# Editing a nanobody against a bacterial DUF3791 protein

The nanobody covered a mostly helical surface of a bacterial DUF3791 domain-containing protein, where hydrophobic side chains lay beside acidic ones, with loops at the edges. No affinities were measured here: the structures and binding outcomes were all computed predictions.

Target sequence: MHTPYDFQLEEKPKVLQDTTNFLAYCIESYKFAKQYTGKQVISLFDKYGVLDYIIDCAGALHTTGEQYIIQDIDDYIASSGSKVTCKD

Starting nanobody: EVQLLESGGGEVQPGGSLRLSCAASGFDLQFRSMSWYRQAPGKQREWVSTINLRGIIKYAESVKGRFTISRDNAKNTLYLQMSSLRAEDTAVYYCATRTFIFEGYILSGPLLYWGQGTLVTVKP

In silico complex, binder last:
Amino acid sequence: MHTPYDFQLEEKPKVLQDTTNFLAYCIESYKFAKQYTGKQVISLFDKYGVLDYIIDCAGALHTTGEQYIIQDIDDYIASSGSKVTCKD
Amino acid sequence: EVQLLESGGGEVQPGGSLRLSCAASGFDLQFRSMSWYRQAPGKQREWVSTINLRGIIKYAESVKGRFTISRDNAKNTLYLQMSSLRAEDTAVYYCATRTFIFEGYILSGPLLYWGQGTLVTVKP
Repeated sequence: MHTPYDFQLEEKPKVLQDTTNFLAYCIESYKFAKQYTGKQVISLFDKYGVLDYIIDCAGALHTTGEQYIIQDIDDYIASSGSKVTCKD
Repeated sequence: EVQLLESGGGEVQPGGSLRLSCAASGFDLQFRSMSWYRQAPGKQREWVSTINLRGIIKYAESVKGRFTISRDNAKNTLYLQMSSLRAEDTAVYYCATRTFIFEGYILSGPLLYWGQGTLVTVKP
């Protein structure tokens, strides 16, 4: 019997790899857009759980442009993670 | 350093209740998706419940209506209130969160990080 899992971490290997690739793309896009170092982006994303936000709330981000992704992350961080609804 | 410490397990009669706690350190649990899993003897670990960073809660069908996940952000602690316990709920219960592994600045996962677990025994 397939047991429900809450997230991409328990998904098929292809889905997990696609999720990992998208997270990496978001990190690099944000780093370039802000002219931050990798360390600065990782620290910021860890503080506000940006990667978890992307996994749990950002189903539509795959289909959006880079500037929307960066703006969505900025909006999430500005709300301290509490006010932005999941875009699905 | 991320740490998850489960507690509150013990022996209970069928129909009884227990409240499990998971003390988190090294991160703010309010910014993470937090989960409970369990593993009964001889079985694979199974998902029980998740509360995501927005407070959206999901349960495995086998525990809906009986278990309640919650968190206290001020105490950085996750809870699982279990009621109407059955023999099939006997398991080691684990708290889990996502971790993200970087080799340099290159993302190589998300992975799940697990605590040590706390044993719940529902007597026959």

Numbering runs sequentially along each chain, not by an antibody scheme. Residues belong to the nanobody unless marked as the target's, and each round started from the running best.

## Round 1: R98S and F102Y

In CDR3, R98 formed salt bridges with target D52 and D56 and lay against target F7 and I55, while F102 touched target I27 and I42. The pair of edits was predicted to destabilize the complex severely and was dropped. No reliable binding geometry emerged. Losing the salt bridges was a plausible cause, though the added hydroxyl at 102 could also have contributed.

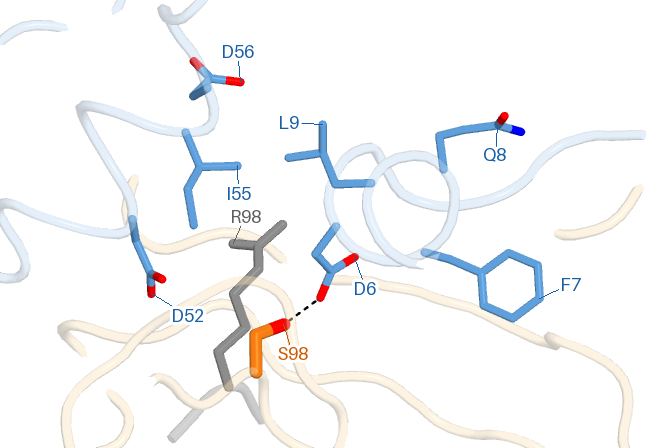
R98S near target F7, D52, I55 and D56, with the old side chain gray, the new one orange and target residues blue. In every panel, a dashed line is a polar contact in that particular model; a bond that most other predictions lack is treated as absent in the text.

## Round 2: L53A and F102L

L53 in CDR2 rested against target Y53, D56 and Y76, and F102 spanned target I27 and I42. This variant was predicted to bind worse, so the starting design stayed. The nanobody shifted, A53 only grazed target Y76 and G81, and L102 kept just target I42. Both smaller side chains probably buried less surface, but their effects could not be separated.

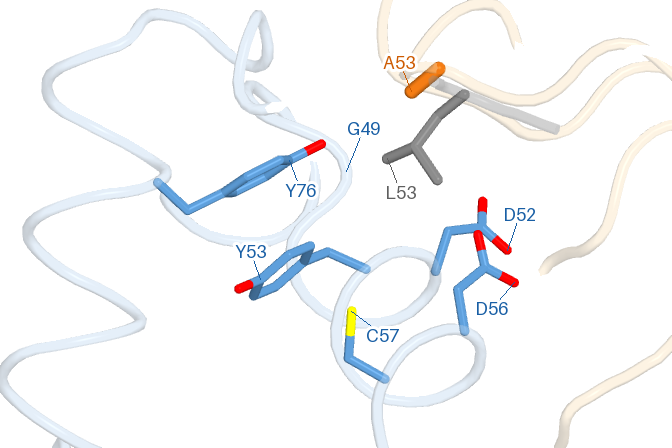
L53A beside target Y53, D56 and Y76.

## Round 3: T50N and N52R

In CDR2, T50 brushed target F7 and N52 touched target D56. Predicted binding was about the same, and neither edit was kept. N50 had no lasting contact, while R52 retained target D56 and, along with K58, formed a salt bridge to target D88. That residue ends the chain, where mobility and exposure to water may make charge pairs worth little.

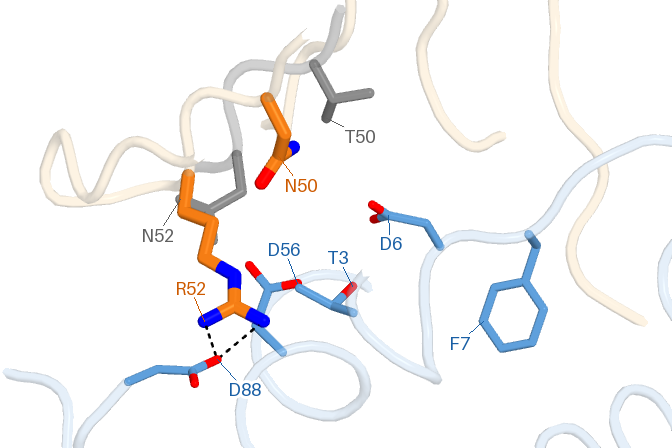
T50N and N52R with target F7, D56 and D88.

## Round 4: F100Y and L112Q

In CDR3, F100 sat among target L23, L51, D52 and I55, and L112 touched target F7. The complex was predicted to be about as stable as before, leaving the running best in place. Y100 kept the hydrophobic contacts and hydrogen-bonded to target D52, as did the S33 backbone, while Q112 met target L9 instead. The edits may have been individually neutral or may have offset each other.

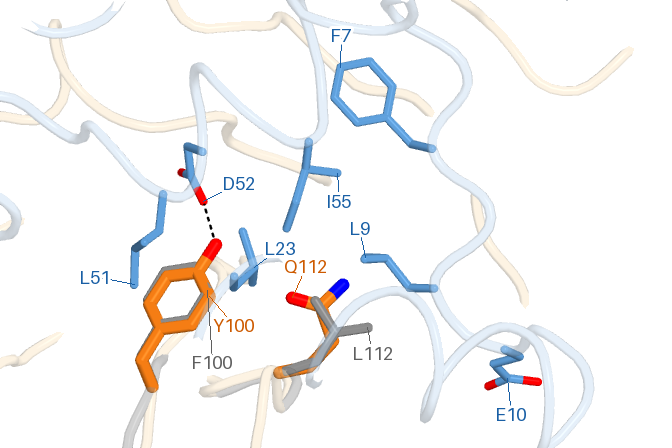
F100Y and L112Q among target F7, L9, L23, L51, D52 and I55.

## Round 5: F100Y and L111V

The same edit of F100, against target L23, L51, D52 and I55, came with one at L111, a CDR3 residue without a persistent target contact. Together they were predicted to stabilize the complex, and this became the running best. Y100 kept those neighbours and hydrogen-bonded to the side chain and backbone of target D52. The S33 backbone also bonded to that aspartate, and R54 reached target C86. V111 remained off the target. The polar bonds or an indirect effect of valine on loop shape could have helped, but this round did not distinguish them.

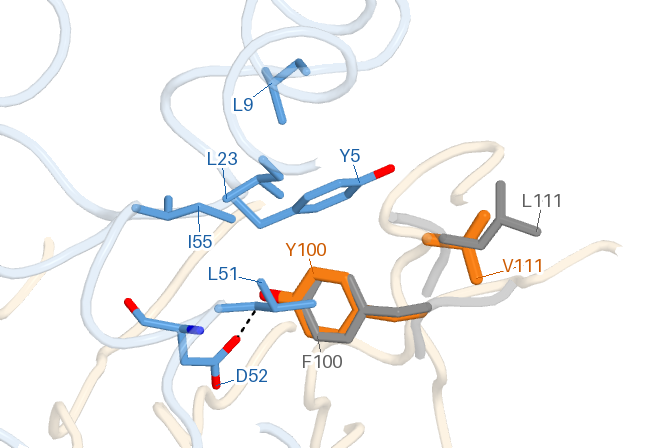
F100Y and L111V with target L9, L23, L51, D52 and I55.

## Round 6: S33T

S33 in CDR1 hydrogen-bonded to target D56 and, through its backbone, to target D52. Threonine made no real difference to predicted binding and was not kept. It preserved these bonds, as suits another small hydroxyl residue, and its extra contact with target D56 apparently added little.

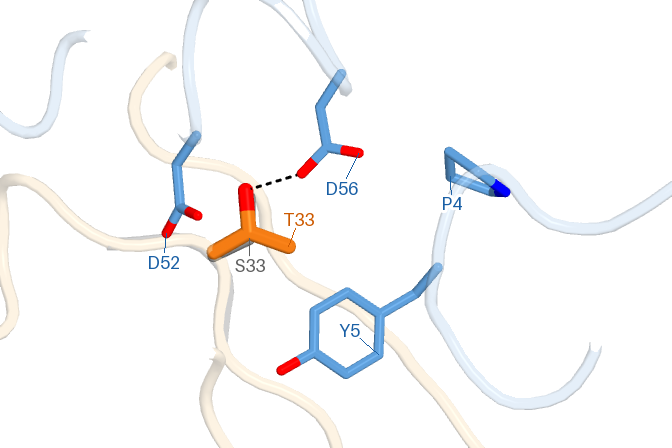
S33T next to target D52 and D56.

## Round 7: R32K and Y100R

R32 in CDR1 formed a salt bridge with target D46, while Y100 lay against target L23, L51 and I55 and bonded to target D52. The variant was predicted to bind far worse and was discarded. It could not be placed on the target with confidence. Putting a charge where a ring had met hydrophobic side chains was the likelier problem, although R32K was not tested separately.

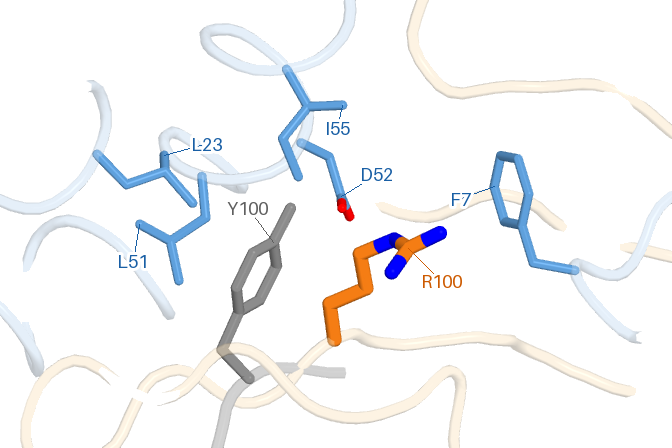
Y100R among target L23, L51, D52 and I55.

## Round 8: F31Y

F31 in CDR1 leaned on target Y48 and S80. With tyrosine, the nanobody was predicted to bind about equally well, and the running best stood. Y31 touched the same residues, suggesting that the ring did the work and the hydroxyl was merely tolerated.

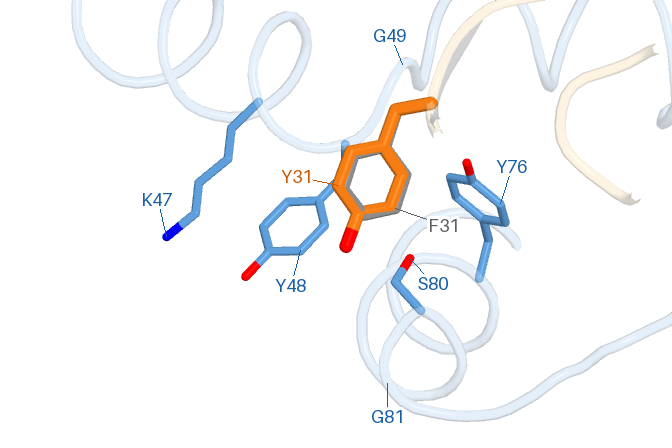
F31Y beside target Y48 and S80.

## Round 9: N52F

In the running best, N52 made only glancing contact with target D56 and C86. The edit left predicted stability essentially unchanged and was set aside. F52 settled against target Y5 and D56. Since arginine had also been tolerated here, this CDR2 position seemed to have room to spare but little to offer.

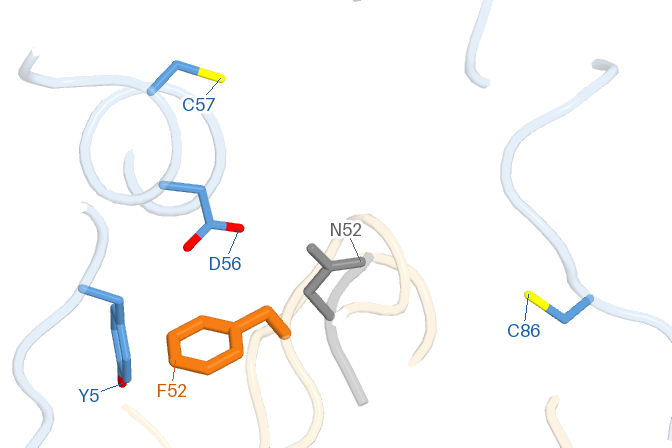
N52F near target Y5, D56 and C86.

## Round 10: Y100F

This reversal removed the hydroxyl from Y100, which bonded to target D52 while its ring met target L23, L51 and I55. Predicted binding hardly moved, and Y100 was retained. The nanobody shifted and the hydrogen bonds from position 100 disappeared, yet F100 touched the same residues. The ring therefore seemed more important than the hydroxyl, and the gain in round 5 could not simply be credited to those bonds.

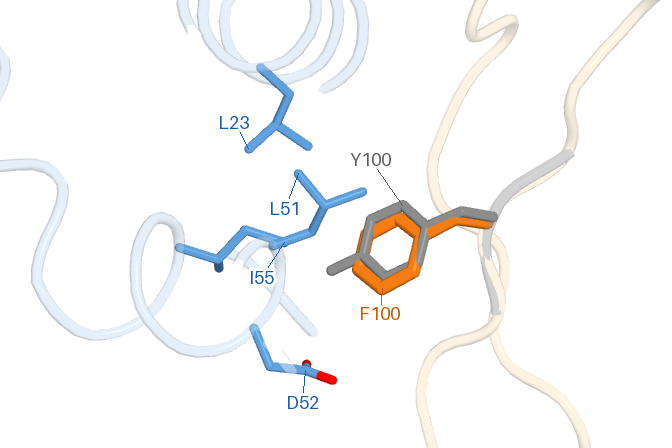
Y100F with target L23, L51, D52 and I55.

## Round 11: F102I

The CDR3 ring of F102 bridged target I27 and I42. Isoleucine was predicted to destabilize the complex and was rejected. I102 reached only target I42, and Y100 lost its bond to the backbone of target D52. A new bond from the G109 backbone to target T20 did not compensate. Like leucine earlier, isoleucine was hydrophobic but probably lacked the reach of the ring.

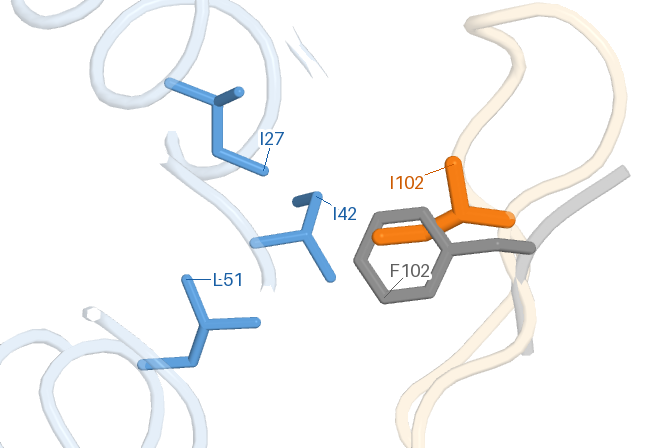
F102I facing target I27, I42 and L51.

## Round 12: L53N and K58E

In CDR2, L53 contacted target Y53 and Y76, whereas K58 had no regular partner on the target. The resulting design was predicted to bind worse and went no further. N53 hydrogen-bonded to target Y76 and the backbone of target G49, and S33 lost its bond to target D56. Polar bonds may have been a poor exchange for leucine's cover of the aromatic rings, though adding glutamate against an acidic target could also have hurt.

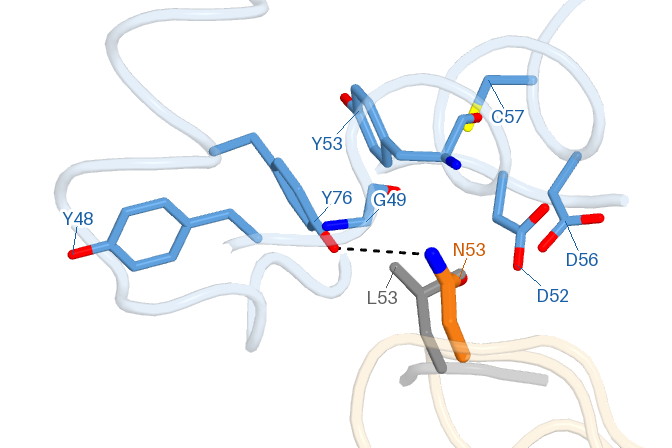
L53N near target G49, Y53 and Y76.

## Round 13: R54M

R54 in CDR2 lay along target V84, T85 and C86. Methionine was predicted to bind about as well, so arginine stayed. M54 touched target C57 instead, while salt bridges appeared from R45 to target E10 and from R98 to target D6. Contact with the target's tail appeared to be replaceable.

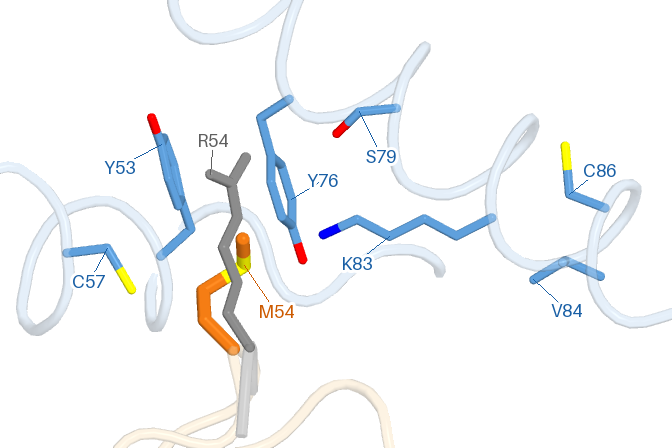
R54M with target C57, V84 and C86.

## Round 14: F31Y and S108L

F31 rested on target Y48 and S80, and S108 in CDR3 skimmed target T20. This combination was predicted to bind better, and both edits entered the running best. Y31 kept its neighbours, added target G81 and hydrogen-bonded to the backbone of target S80. L108 still only skimmed target T20, while P110 gained target L9. Because F31Y alone had been neutral, the gain seemed to need S108L, alone or in combination, although leucine's own contacts did not explain it.

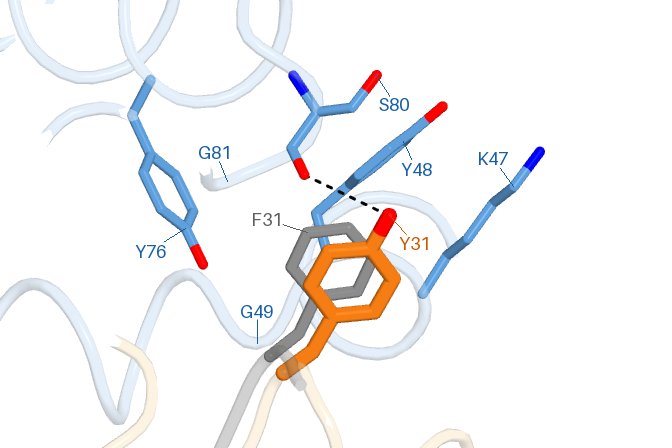
F31Y alongside target Y48, S80 and G81.

## Round 15: F102N

F102 still covered target I27 and I42. The change to asparagine was predicted to destabilize the complex, and phenylalanine remained. N102 made no sustained contact, and the nanobody moved on the target. A short polar amide presumably could not stand in for a broad ring on this hydrophobic patch.

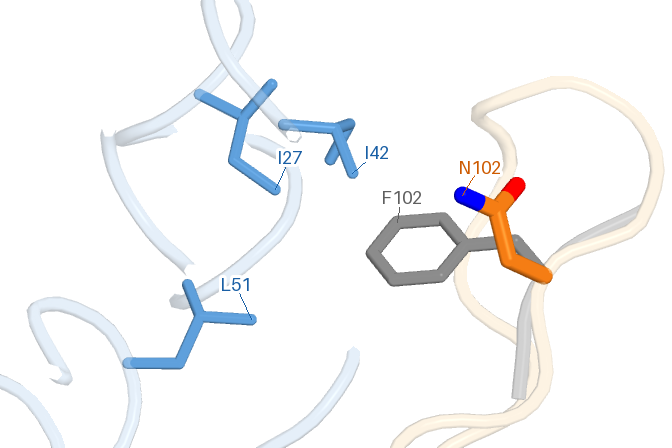
F102N opposite target I27, I42 and L51.

## Round 16: S33T

This edit returned on the newer running best, where the S33 backbone bonded to target D52. Predicted binding was again level, and serine stayed. T33 made the same bond, as might be expected of an interaction through the main chain.

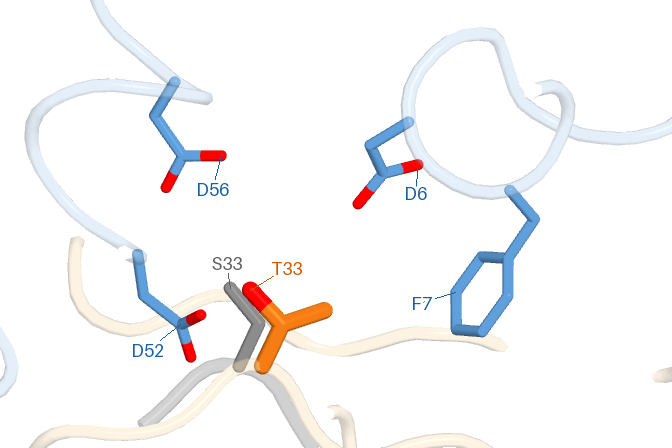
S33T near target F7, D52 and D56.

## Round 17: P110I

P110 in CDR3 touched target L9 and L16. Isoleucine was predicted to stabilize the complex and joined the running best. I110 gave up target L9 but lay against target L16, T19 and L23, and Y105 gained target K31. The larger branched side chain probably fitted along successive turns of the target helix, and removing proline may also have let the loop adjust. As a lone edit, it could be credited with the gain.

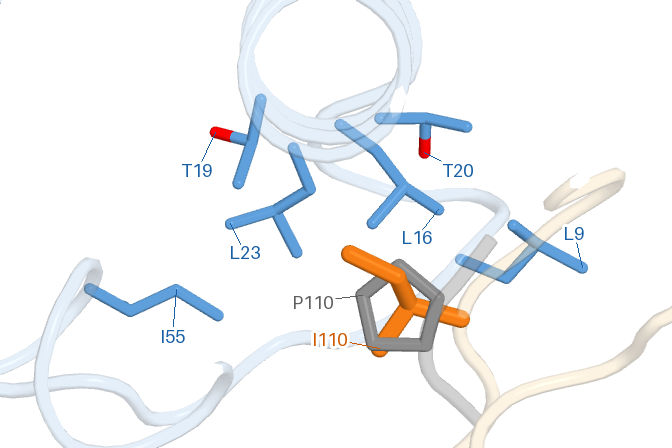
P110I beside target L9, L16, T19 and L23.

## Round 18: S33R

S33 held target D56 by a hydrogen bond and target D52 through its backbone. Arginine was predicted to leave stability much as it was and was not adopted. R33 kept the backbone bond but traded the bond to target D56 for a salt bridge with target E10, apparently an even exchange.

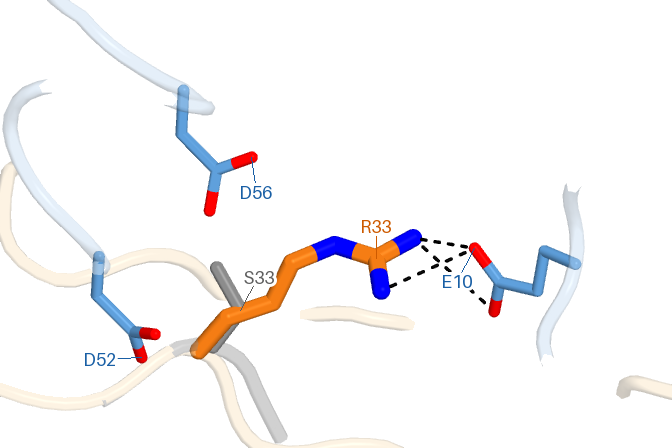
S33R with target E10, D52 and D56.

## The final design

The overall best came from round 17 and carried F31Y, F100Y, S108L, P110I and L111V. It was predicted to bind far better than the starting nanobody, with moderate confidence in the modelled interface.

Final sequence: EVQLLESGGGEVQPGGSLRLSCAASGFDLQYRSMSWYRQAPGKQREWVSTINLRGIIKYAESVKGRFTISRDNAKNTLYLQMSSLRAEDTAVYYCATRTYIFEGYILLGIVLYWGQGTLVTVKP

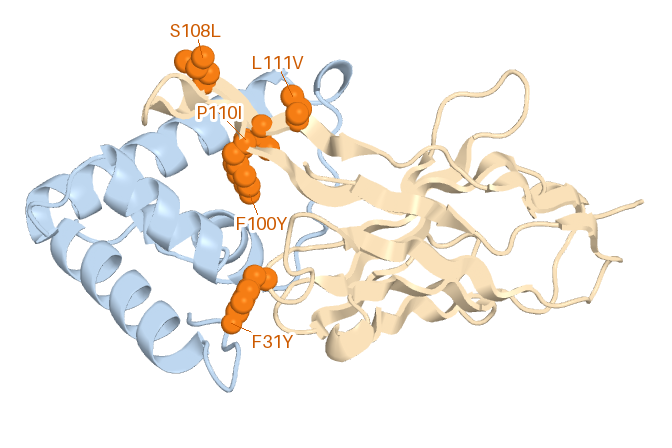
The whole final complex, with the target pale blue, the nanobody pale orange and side chains that differ from the start as orange spheres.

## What this target wants from a binder

The predictions favored a CDR3 that covered the target's hydrophobic helical surface. That meant phenylalanine or tyrosine at 100 against target L23, L51 and I55, phenylalanine at 102 across target I27 and I42, and isoleucine over proline at 110 along target L16, T19 and L23. Y105 and L107 extended this cover but were never varied. Alongside them, the favored designs kept R98 paired with target D52 and D56, and L53 against target Y53 and Y76, though the evidence for both came from paired edits. Y31, L108 and V111 also arrived in pairs, so their individual value remained uncertain.

Positions 33, 52 and 54 tolerated quite different side chains, and extra salt bridges at the margins brought no predicted gain. The changes to avoid were replacing the ring at 102 with an aliphatic or small polar side chain and, less certainly, putting a charge at 100, removing the charge at 98, or making 53 small or polar.